Researcher: This site on a cation transporter from Saccharospirillum salsuginis mixes exposed aromatic rings with charged side chains. A helical minibinder has to cover the rings while leaving the charges access to water or a partner.

The target sequence is MEEKVMSTHHRPGVCAKHRVVRRLNLAPCDHHLRDAALSEIDALIGIDDVSFDDVKQRLTLAYDATRLDIDRLIDILEAHQVPLHNSTWENAKRSYYEFVDDNIKDSSQRPPWSCH

The starting binder, 94 residues long, is SEEELARLRRIIEAMVRAYEREFRKDLTEEEREALEHLLENIDEYSPEELRRLMDRLARAFEIDYEDDRREMAAFILEQLRELEEFARRRRRRQ

This is the structural model for those sequences.
């Protein structure tokens, strides 16, 4: 039984099986603060990609959810005084991301020999 | 699993309320009533139906709806129609 896998190279510390992608809308802030926060995030073990769309003010983050989670990444943004866009939509998005992160972490802690 | 189901319901409720707030002027009265019916009857849907709905609604977070508001509204309303279709079929089996 052979698994068909698109051959991609992820950063060290990222397992493709646990990789998630998140999109966060940021509120206006000094781009120097944003750049500093993104540089810190980009250096984390478990991060695979960090990109920012200047037009939409949208941050895209790809990471291994067994090593990182959205709340930790948001904490880094807040520590650098980089605010998220505040809306009920963005809050719902964060709750969904947290749920998925938690499920991936819970699943990864099960015995590996249980594969049914 | 009861705890997971309760959390799933809360996430879906948050998504639907956020959708209603964001697209209030884009919804017809009939569409608004459909959203309210879901919220009032959230406990009557199976975990499978709710998990499917949540995953489908979450796809909206990956699309830039500022440029495609009508497309997002149509997508979300289609997910509600599919939910009701699955639930109606399940109720007929009972």
């Amino acid at each position: 039984m052979e698994e068909k896998v698109m051959s991609t190279h992820h950063r060290p510390g990222v397992c493709a099986k646990h990789r998630v992608v998140r999109r966060l809308n940021l509120a206006p802030c000094d781009h120097h603060l944003r750049d500093a926060a993104l540089s810190e995030i980009d250096a984390l073990i478990g991060i695979d990609d960090v990109s920012f769309d200047d037009v939409k003010q949208r941050l895209t983050l790809a990471y291994d959810a067994t090593r990182l989670d959205i709340d930790r990444l948001i904490d880094i943004l807040e520590a650098h005084q980089v605010p998220l866009h505040n809306s009920t939509w963005e809050n719902a998005k964060r709750s969904y991301y947290e749920f998925v992160d938690d499920n991936i972490k819970d699943s990864s802690q099960r015995p590996p020999w249980s594969c049914h | 699993s009861e705890e997971e189901l309760a959390r799933l319901r809360r996430i879906i409720e948050a998504m639907v309320r956020a959708y209603e707030r964001e697209f209030r002027k884009d919804l017809t009265e009939e569409e608004r009533e459909a959203l309210e019916h879901l919220l009032e009857n959230i406990d009557e849907y199976s975990p499978e139906e709710l998990r499917r709905l949540m995953d489908r609604l979450a796809r909206a977070f990956e699309i830039d709806y500022e440029d495609d508001r009508r497309e997002m509204a149509a997508f979300i309303l289609e997910q509600l129609r599919e939910l009701e279709e699955f639930a109606r079929r399940r109720r007929r089996r009972q």

Modeller: Every structure and effect here is computed, with no binding measurements behind it. Initially, binder helices 1 and 3 lie against a target helix bearing W89, Y96 and F99. Each mutant alters the binder and is compared with the incumbent, the best design so far.

Researcher: What does M54Y, in helix 3, do?

Modeller: Predicted affinity falls sharply, so the starting design stays. M54 rests against the target's Y96 and F99, whereas the tyrosine mutant has no reliably modelled binding arrangement. A rigid ring may not fit where flexible methionine does.

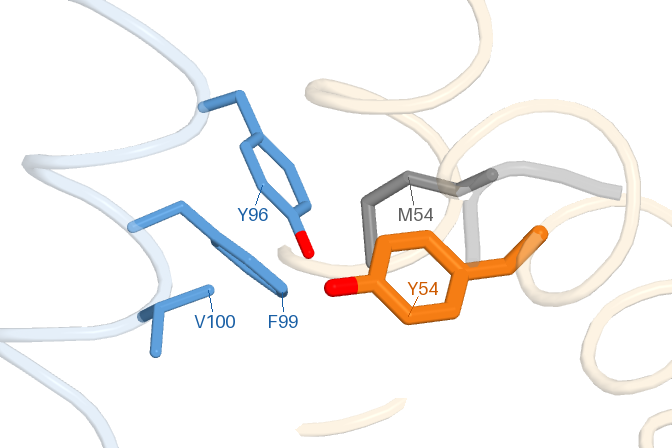
M54Y is shown with target Y96, F99 and V100, with the old side chain gray, the new one orange and target residues blue. Only one of the repeated predictions is pictured each time, with dashes for its possible hydrogen bonds; the text counts only contacts that most of the models share.

Researcher: And E4A, near the start of helix 1?

Modeller: Predicted affinity is essentially unchanged, and E4 stays. Glutamate leans against the target's F99, which alanine only grazes. That peripheral contact seems to contribute little.

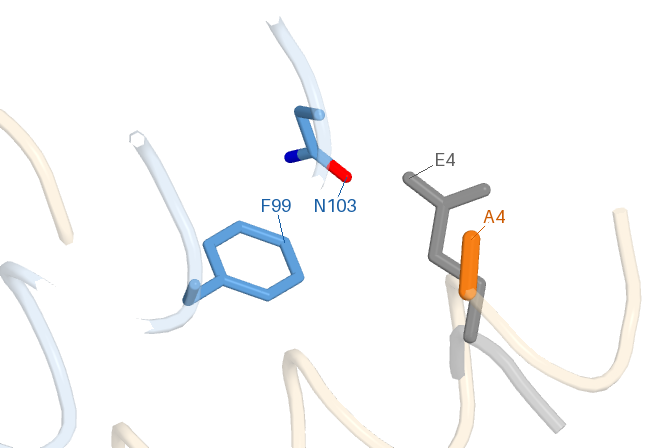
E4A is shown with target F99 and N103.

Researcher: What about A14N in helix 1, with D55L and A58G in helix 3?

Modeller: Predicted affinity rises, making this the incumbent. Position 14 still only brushes target A92. Leucine at 55 removes a charge near the target's Y96 and lightly reaches V100, while glycine at 58 withdraws from Y96. Binder F61 gains contact and a backbone hydrogen bond with target Y97, and binder E62 hydrogen-bonds to Y96, although binder I11 and A60 lose contacts. Helix 3 may settle differently, but no single mutation can be credited.

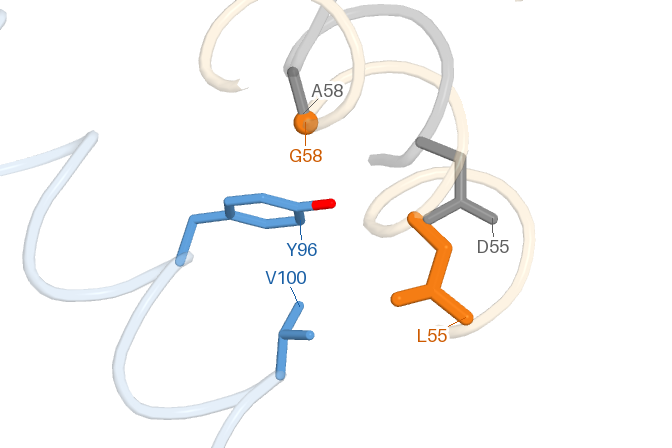
A58G and D55L are shown with target Y96 and V100.

Researcher: How does M54A compare?

Modeller: Its predicted affinity is higher, and it becomes the incumbent. Alanine still meets target F99. Binder L55 now joins it there as R7 loses touch with that ring, and binder M72 contacts target W89. Together with the tyrosine result, this suggests that a small residue at 54 lets its neighbours fit better.

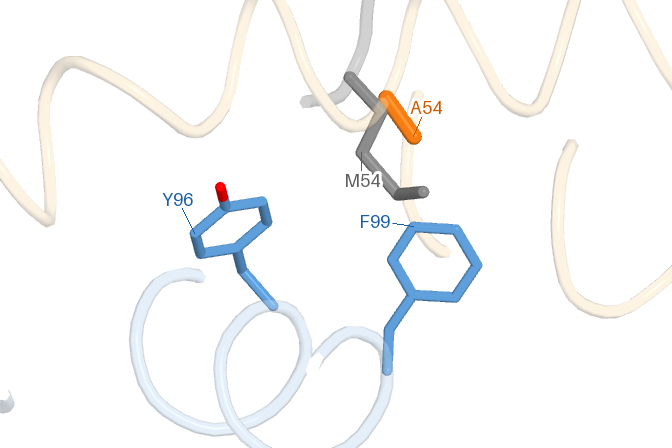
M54A is shown with target Y96 and F99.

Researcher: Suppose we combine A18F, R51E and D67N.

Modeller: Predicted affinity is much lower, and none is kept. In the incumbent, A18 nestles against target T88 and W89, R51 lies against F99, and D67, in a loop, forms a salt bridge with target K56. The mutant's placement is too uncertain to read contacts from. Crowding at 18 and the altered charges are both plausible causes.

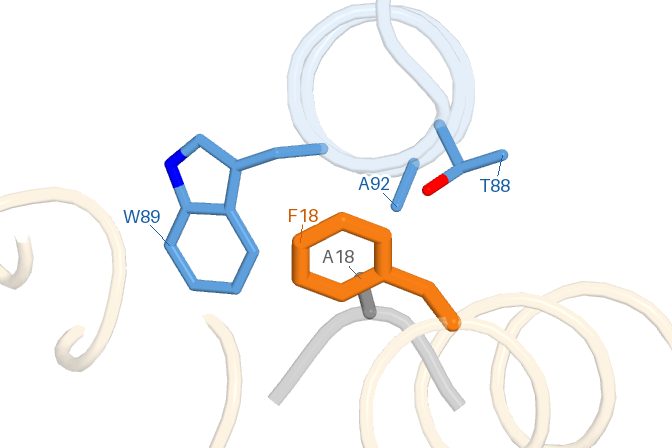
A18F is shown with target T88, W89 and A92.

Researcher: What happens with L8M, G58A and R59L?

Modeller: Predicted affinity falls a long way, and the incumbent holds. Methionine at 8 meets target F99 as leucine does. Alanine at 58 presses on target Y96, while leucine at 59 loses arginine's faint contact with it. Binder R7, I11 and A60 regain contacts, but A54 and L55 leave F99. Perhaps the added methyl at 58 undoes the earlier fit of helix 3, though it is not tested alone.

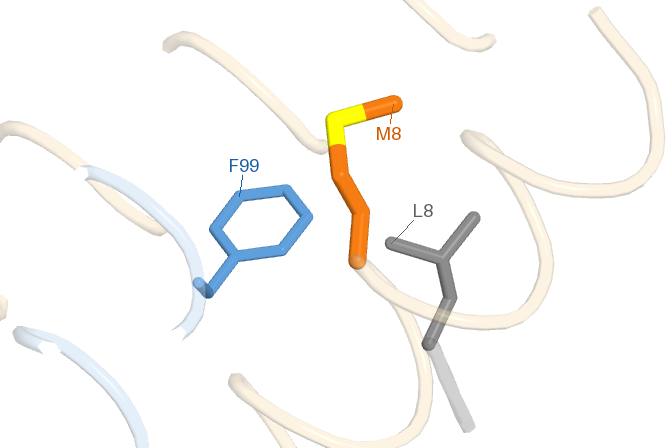
L8M is shown with target F99.

Researcher: And L8M alongside F23W and E62Y?

Modeller: Here predicted affinity rises, and all three pass into the incumbent. M8 keeps the contact with target F99, while the binder's new W23 no longer holds target W89. At 62, glutamate's hydrogen bonds with target R23 and Y96 give way to a tyrosine lying among W89, A92, K93, Y96 and Y97. Binder L55 gains a backbone hydrogen bond with Y96, and R7 returns to F99 as A54 recedes. A broad ring suits that aromatic patch, so Y62 is the likeliest contributor, though the mutations are not separated.

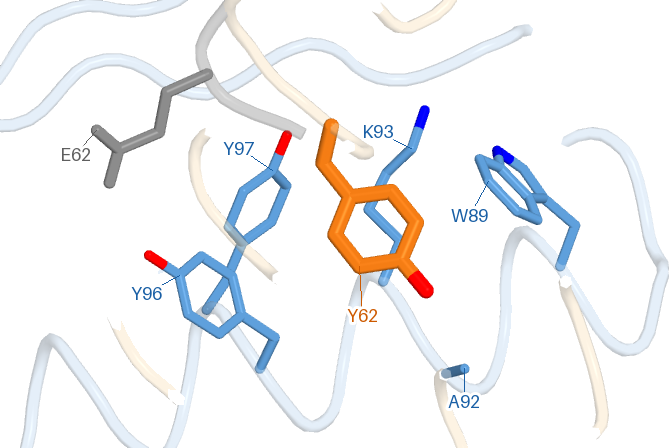
E62Y is shown with target W89, A92, K93, Y96 and Y97, the old binder laid onto the new pose.

Researcher: What comes of R7K, I11T and R21L, all in helix 1?

Modeller: A large fall in predicted affinity leaves the incumbent in place. Lysine preserves the salt bridge to target D102 but loses arginine's contact with F99. Threonine at 11 keeps F99 and lets go of S95, and leucine at 21 still meets target T88. Binder E4 also comes near the like-charged target D106. Poorer nonpolar cover around F99 and charge repulsion could both contribute.

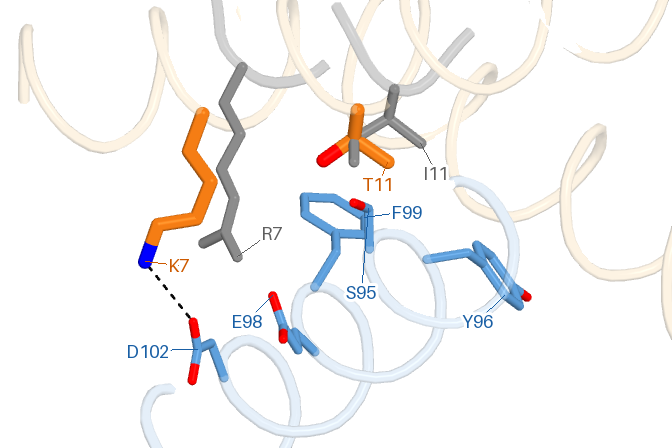
R7K and I11T are shown with target S95, Y96, E98, F99 and D102.

Researcher: How about M8F, R21A and I63V?

Modeller: Predicted affinity is lower, so these are dropped. Phenylalanine at 8 still meets target F99, but alanine at 21 cannot reach T88. Valine at 63 skims only target R23, where isoleucine also skims V21. Small losses at the edges may add up.

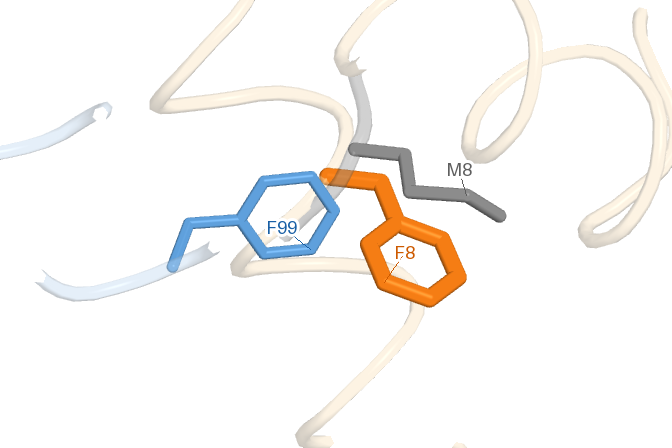
M8F is shown with target F99.

Researcher: And M8F with R7H and Y62E?

Modeller: Predicted affinity falls steeply, and the incumbent remains. Positions 7 and 8 both keep target F99, but histidine, shorter and mostly neutral, loses the salt bridge to D102. Glutamate at 62 pairs with target R22 and hydrogen-bonds with R23 and Y96, giving up most of tyrosine's broad contact. These polar gains apparently cannot offset the combined losses.

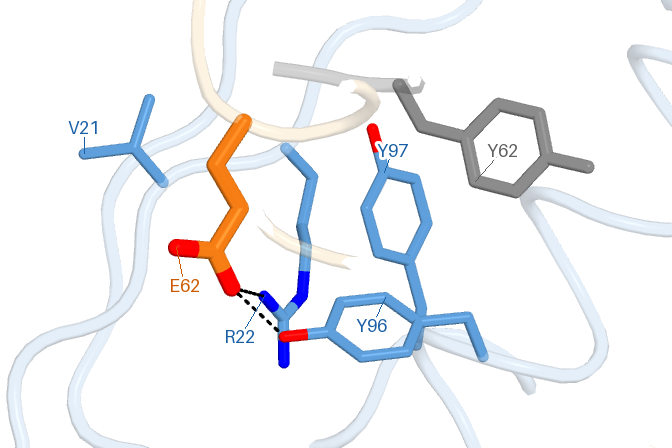
Y62E is shown with target V21, R22, Y96 and Y97, the old binder laid onto the new pose.

Researcher: What do R7E, R59H and F61L give?

Modeller: They give a far lower predicted affinity and are discarded. Histidine at 59 retains the backbone hydrogen bond with target Y96, and leucine at 61 still meets W89. Glutamate at 7 stays against F99 but loses the D102 salt bridge. Placing an acid near that target acid is the clearest suspect, though the smaller side chain at 61 may also matter.

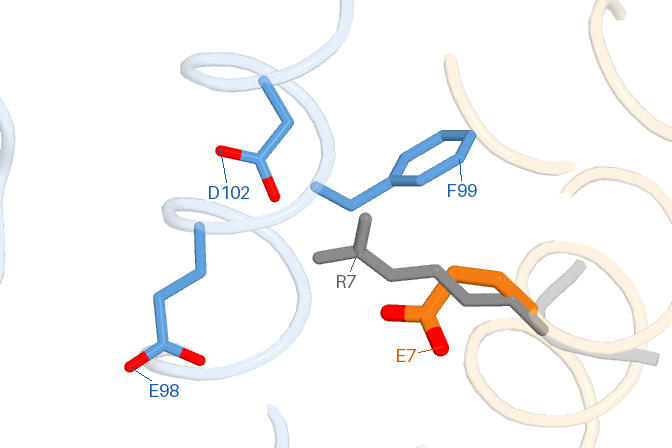
R7E is shown with target E98, F99 and D102.

Researcher: Consider L55K, R59V and Y62K, all in helix 3.

Modeller: Predicted affinity falls heavily, and none carries forward. Positions 55 and 59 both lose their backbone hydrogen bonds with target Y96, and 55 also leaves F99. Lysine at 62 trades tyrosine's whole patch for a backbone hydrogen bond with target R23, and binder M72 loses W89. Helix 3 seems to lose much of its grip on the aromatic surface.

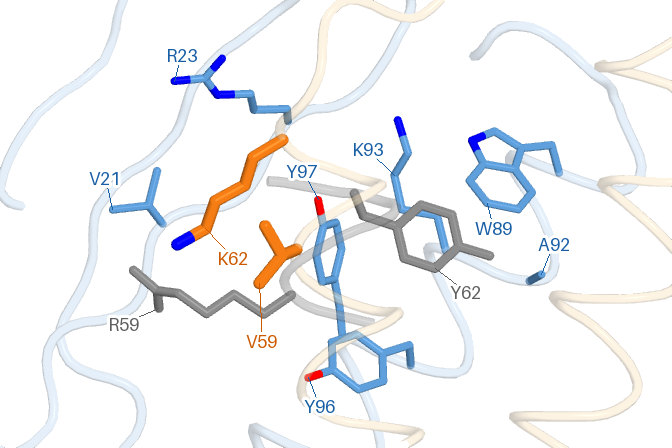
Y62K and R59V are shown with target V21, R23, W89, A92, K93, Y96 and Y97.

Researcher: What about I11V alone?

Modeller: There is no appreciable change in predicted affinity, and I11 stays. Valine, one carbon shorter, keeps target F99 and loses S95, suggesting that the S95 contact is dispensable.

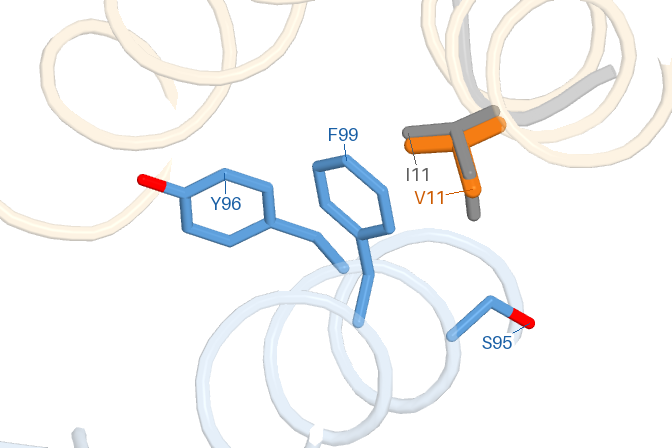
I11V is shown with target S95, Y96 and F99.

Researcher: And M8G and Y19L, with E66Q in the loop after helix 3?

Modeller: Predicted affinity is much lower, so the incumbent stands. Glycine at 8 hardly reaches target F99, while leucine at 19 keeps W89. Despite lying near the like-charged target E90, binder E66 forms salt bridges with target R58 and K93, and both touches and hydrogen-bonds to W89. Neutral glutamine holds none of these. Losing that anchor is a plausible cause, as is glycine loosening helix 1.

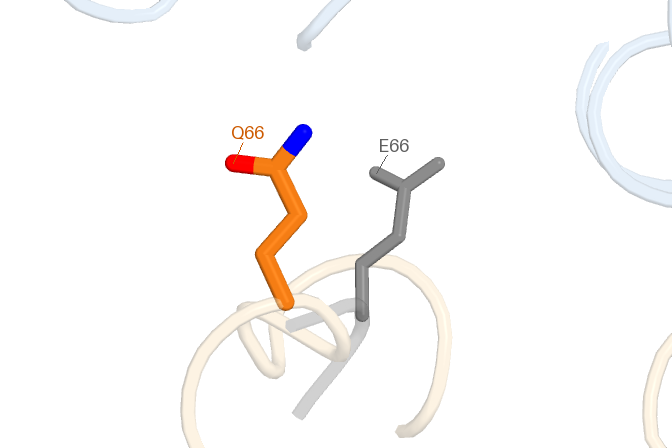
E66Q is shown with the old binder laid onto the new pose and no target residue close enough to draw.

Researcher: How do M15F, A18Y and E66D fare?

Modeller: Predicted affinity falls markedly, and they are set aside. Position 15 shifts from target Y96 to W89, tyrosine at 18 still meets T88 and W89, and binder M72 loses W89. Aspartate at 66 keeps the charge but has no lasting target contact. It may be too short, or the new rings may displace the binder; a new hydrogen bond from binder Y62 to target R22 evidently does not compensate.

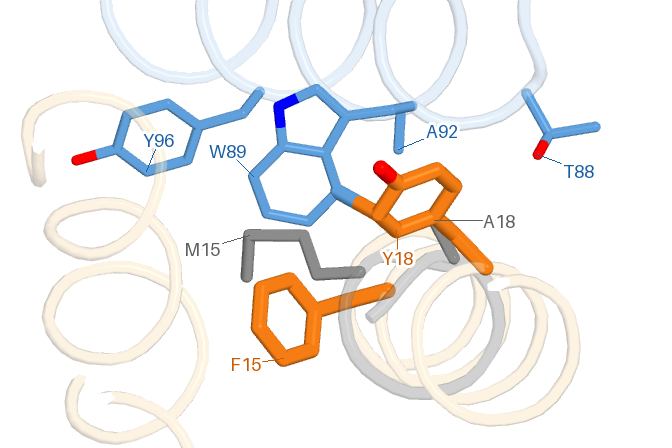
A18Y and M15F are shown with target T88, W89, A92 and Y96.

Researcher: What is the effect of R51M, L55I and E66I?

Modeller: Again predicted affinity is far lower, and the incumbent is retained. Methionine at 51 exchanges a hydrogen bond to target N103 for contact with F99. Isoleucine at 55 loses F99 and the backbone hydrogen bond with target Y96. Isoleucine at 66 has no charge to pair with and loses all of glutamate's contacts, a loss shared with the previous two mutants.

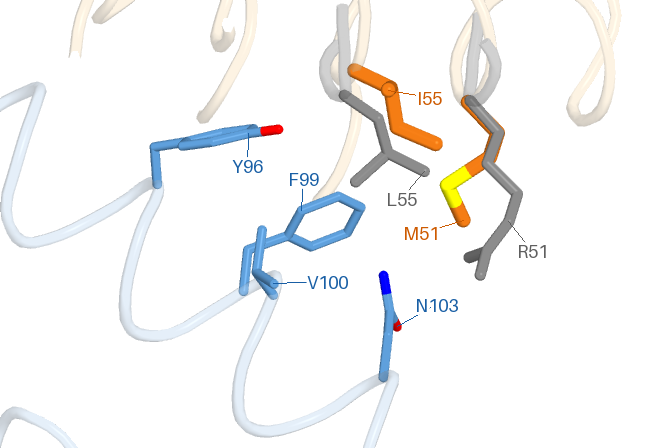
L55I and R51M are shown with target Y96, F99, V100 and N103.

Researcher: And I11V together with A18S and L55G?

Modeller: Predicted affinity holds about level, so the incumbent continues. Valine at 11 meets target Y96 and F99, and small serine at 18 keeps T88 and W89. Glycine at 55 gives up F99 and the Y96 hydrogen bond. L55's contacts therefore look expendable, at least in this combination, which cautions against blaming their loss for the earlier falls.

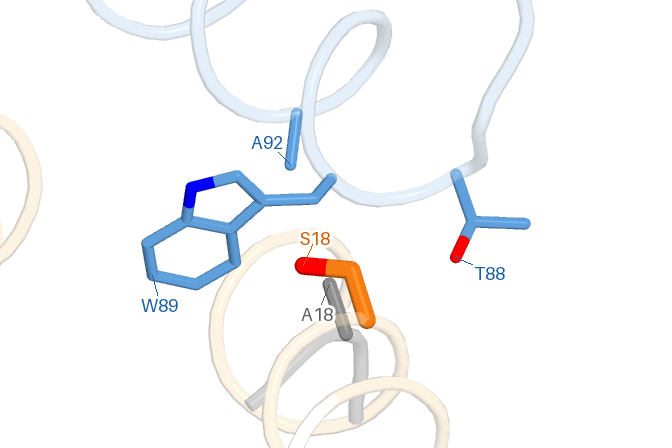
A18S is shown with target T88, W89 and A92.

Researcher: What does I42L do in helix 2?

Modeller: It leaves predicted affinity much the same and is not adopted. Neither side chain makes a persistent target contact. Binder R21 slips off target T88, apparently at little cost.

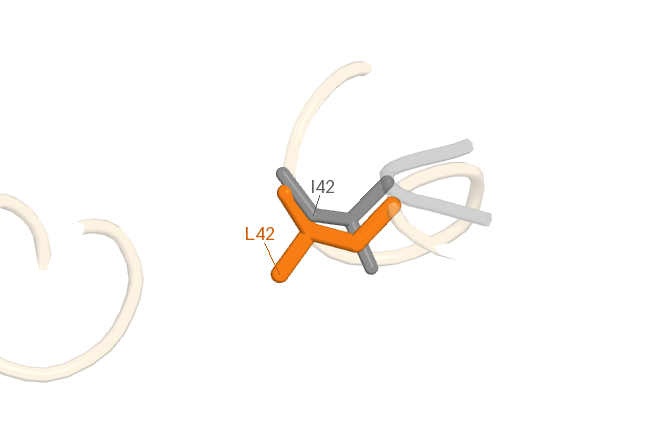
I42L is shown with no target residue close enough to draw.

Researcher: And N14S, A54K and I63F?

Modeller: Predicted affinity falls substantially, so none is retained. Serine at 14 still just brushes target A92, and phenylalanine at 63 loses the light contacts with target V21 and R23. Lysine at 54 pushes against target Y96 and F99, while binder L55 loses its hold on both. A long, charged side chain may wedge the helices apart here, consistent with the other results at 54.

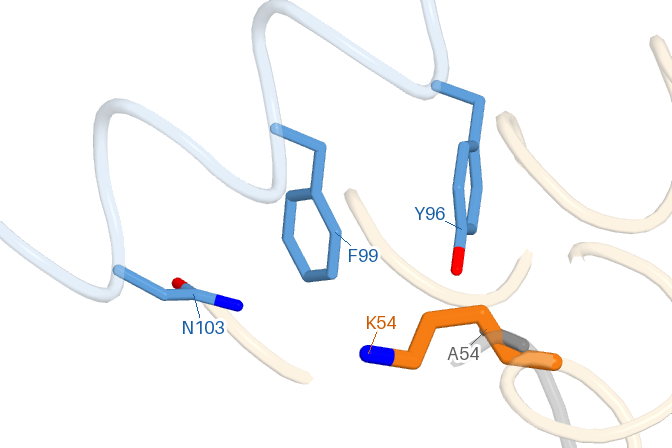
A54K is shown with target Y96, F99 and N103.

Researcher: Which design is best overall?

Modeller: The incumbent carrying L8M, A14N, F23W, M54A, D55L, A58G and E62Y. Its interface is confidently modelled, and its predicted affinity is far higher than the starting design's.

Its sequence is SEEELARMRRIIENMVRAYEREWRKDLTEEEREALEHLLENIDEYSPEELRRLALRLGRAFYIDYEDDRREMAAFILEQLRELEEFARRRRRRQ

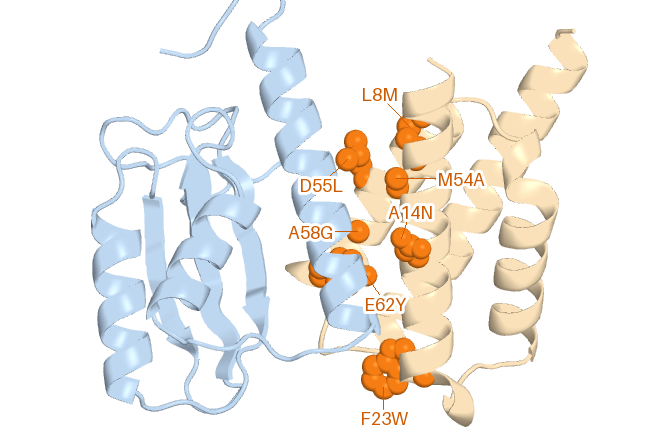
The whole final complex is shown with the target pale blue, the binder pale orange and side chains that differ from the start as orange spheres.

Researcher: So what does this target want from a binder?

Modeller: The predictions favor close cover of the target's W89, Y96 and F99. On the binder, that means tyrosine at 62, nonpolar side chains at 8, 11, 15 and 61, and small residues at 18, 54 and probably 58. Around that core, they favor arginine at 7 for target D102, glutamate at 66 for target R58 and K93, and aspartate at 67 for target K56 and R58. Binder positions 4 and 42 tolerate the changes tried, as does 11 with valine.

The predictions argue against bulk at 18 or 54, an acid at 7, a charged replacement for Y62, and shortening or neutralizing E66. The preference for a small residue at 54 rests on single mutations; most of the others are inferred from combinations and are less certain.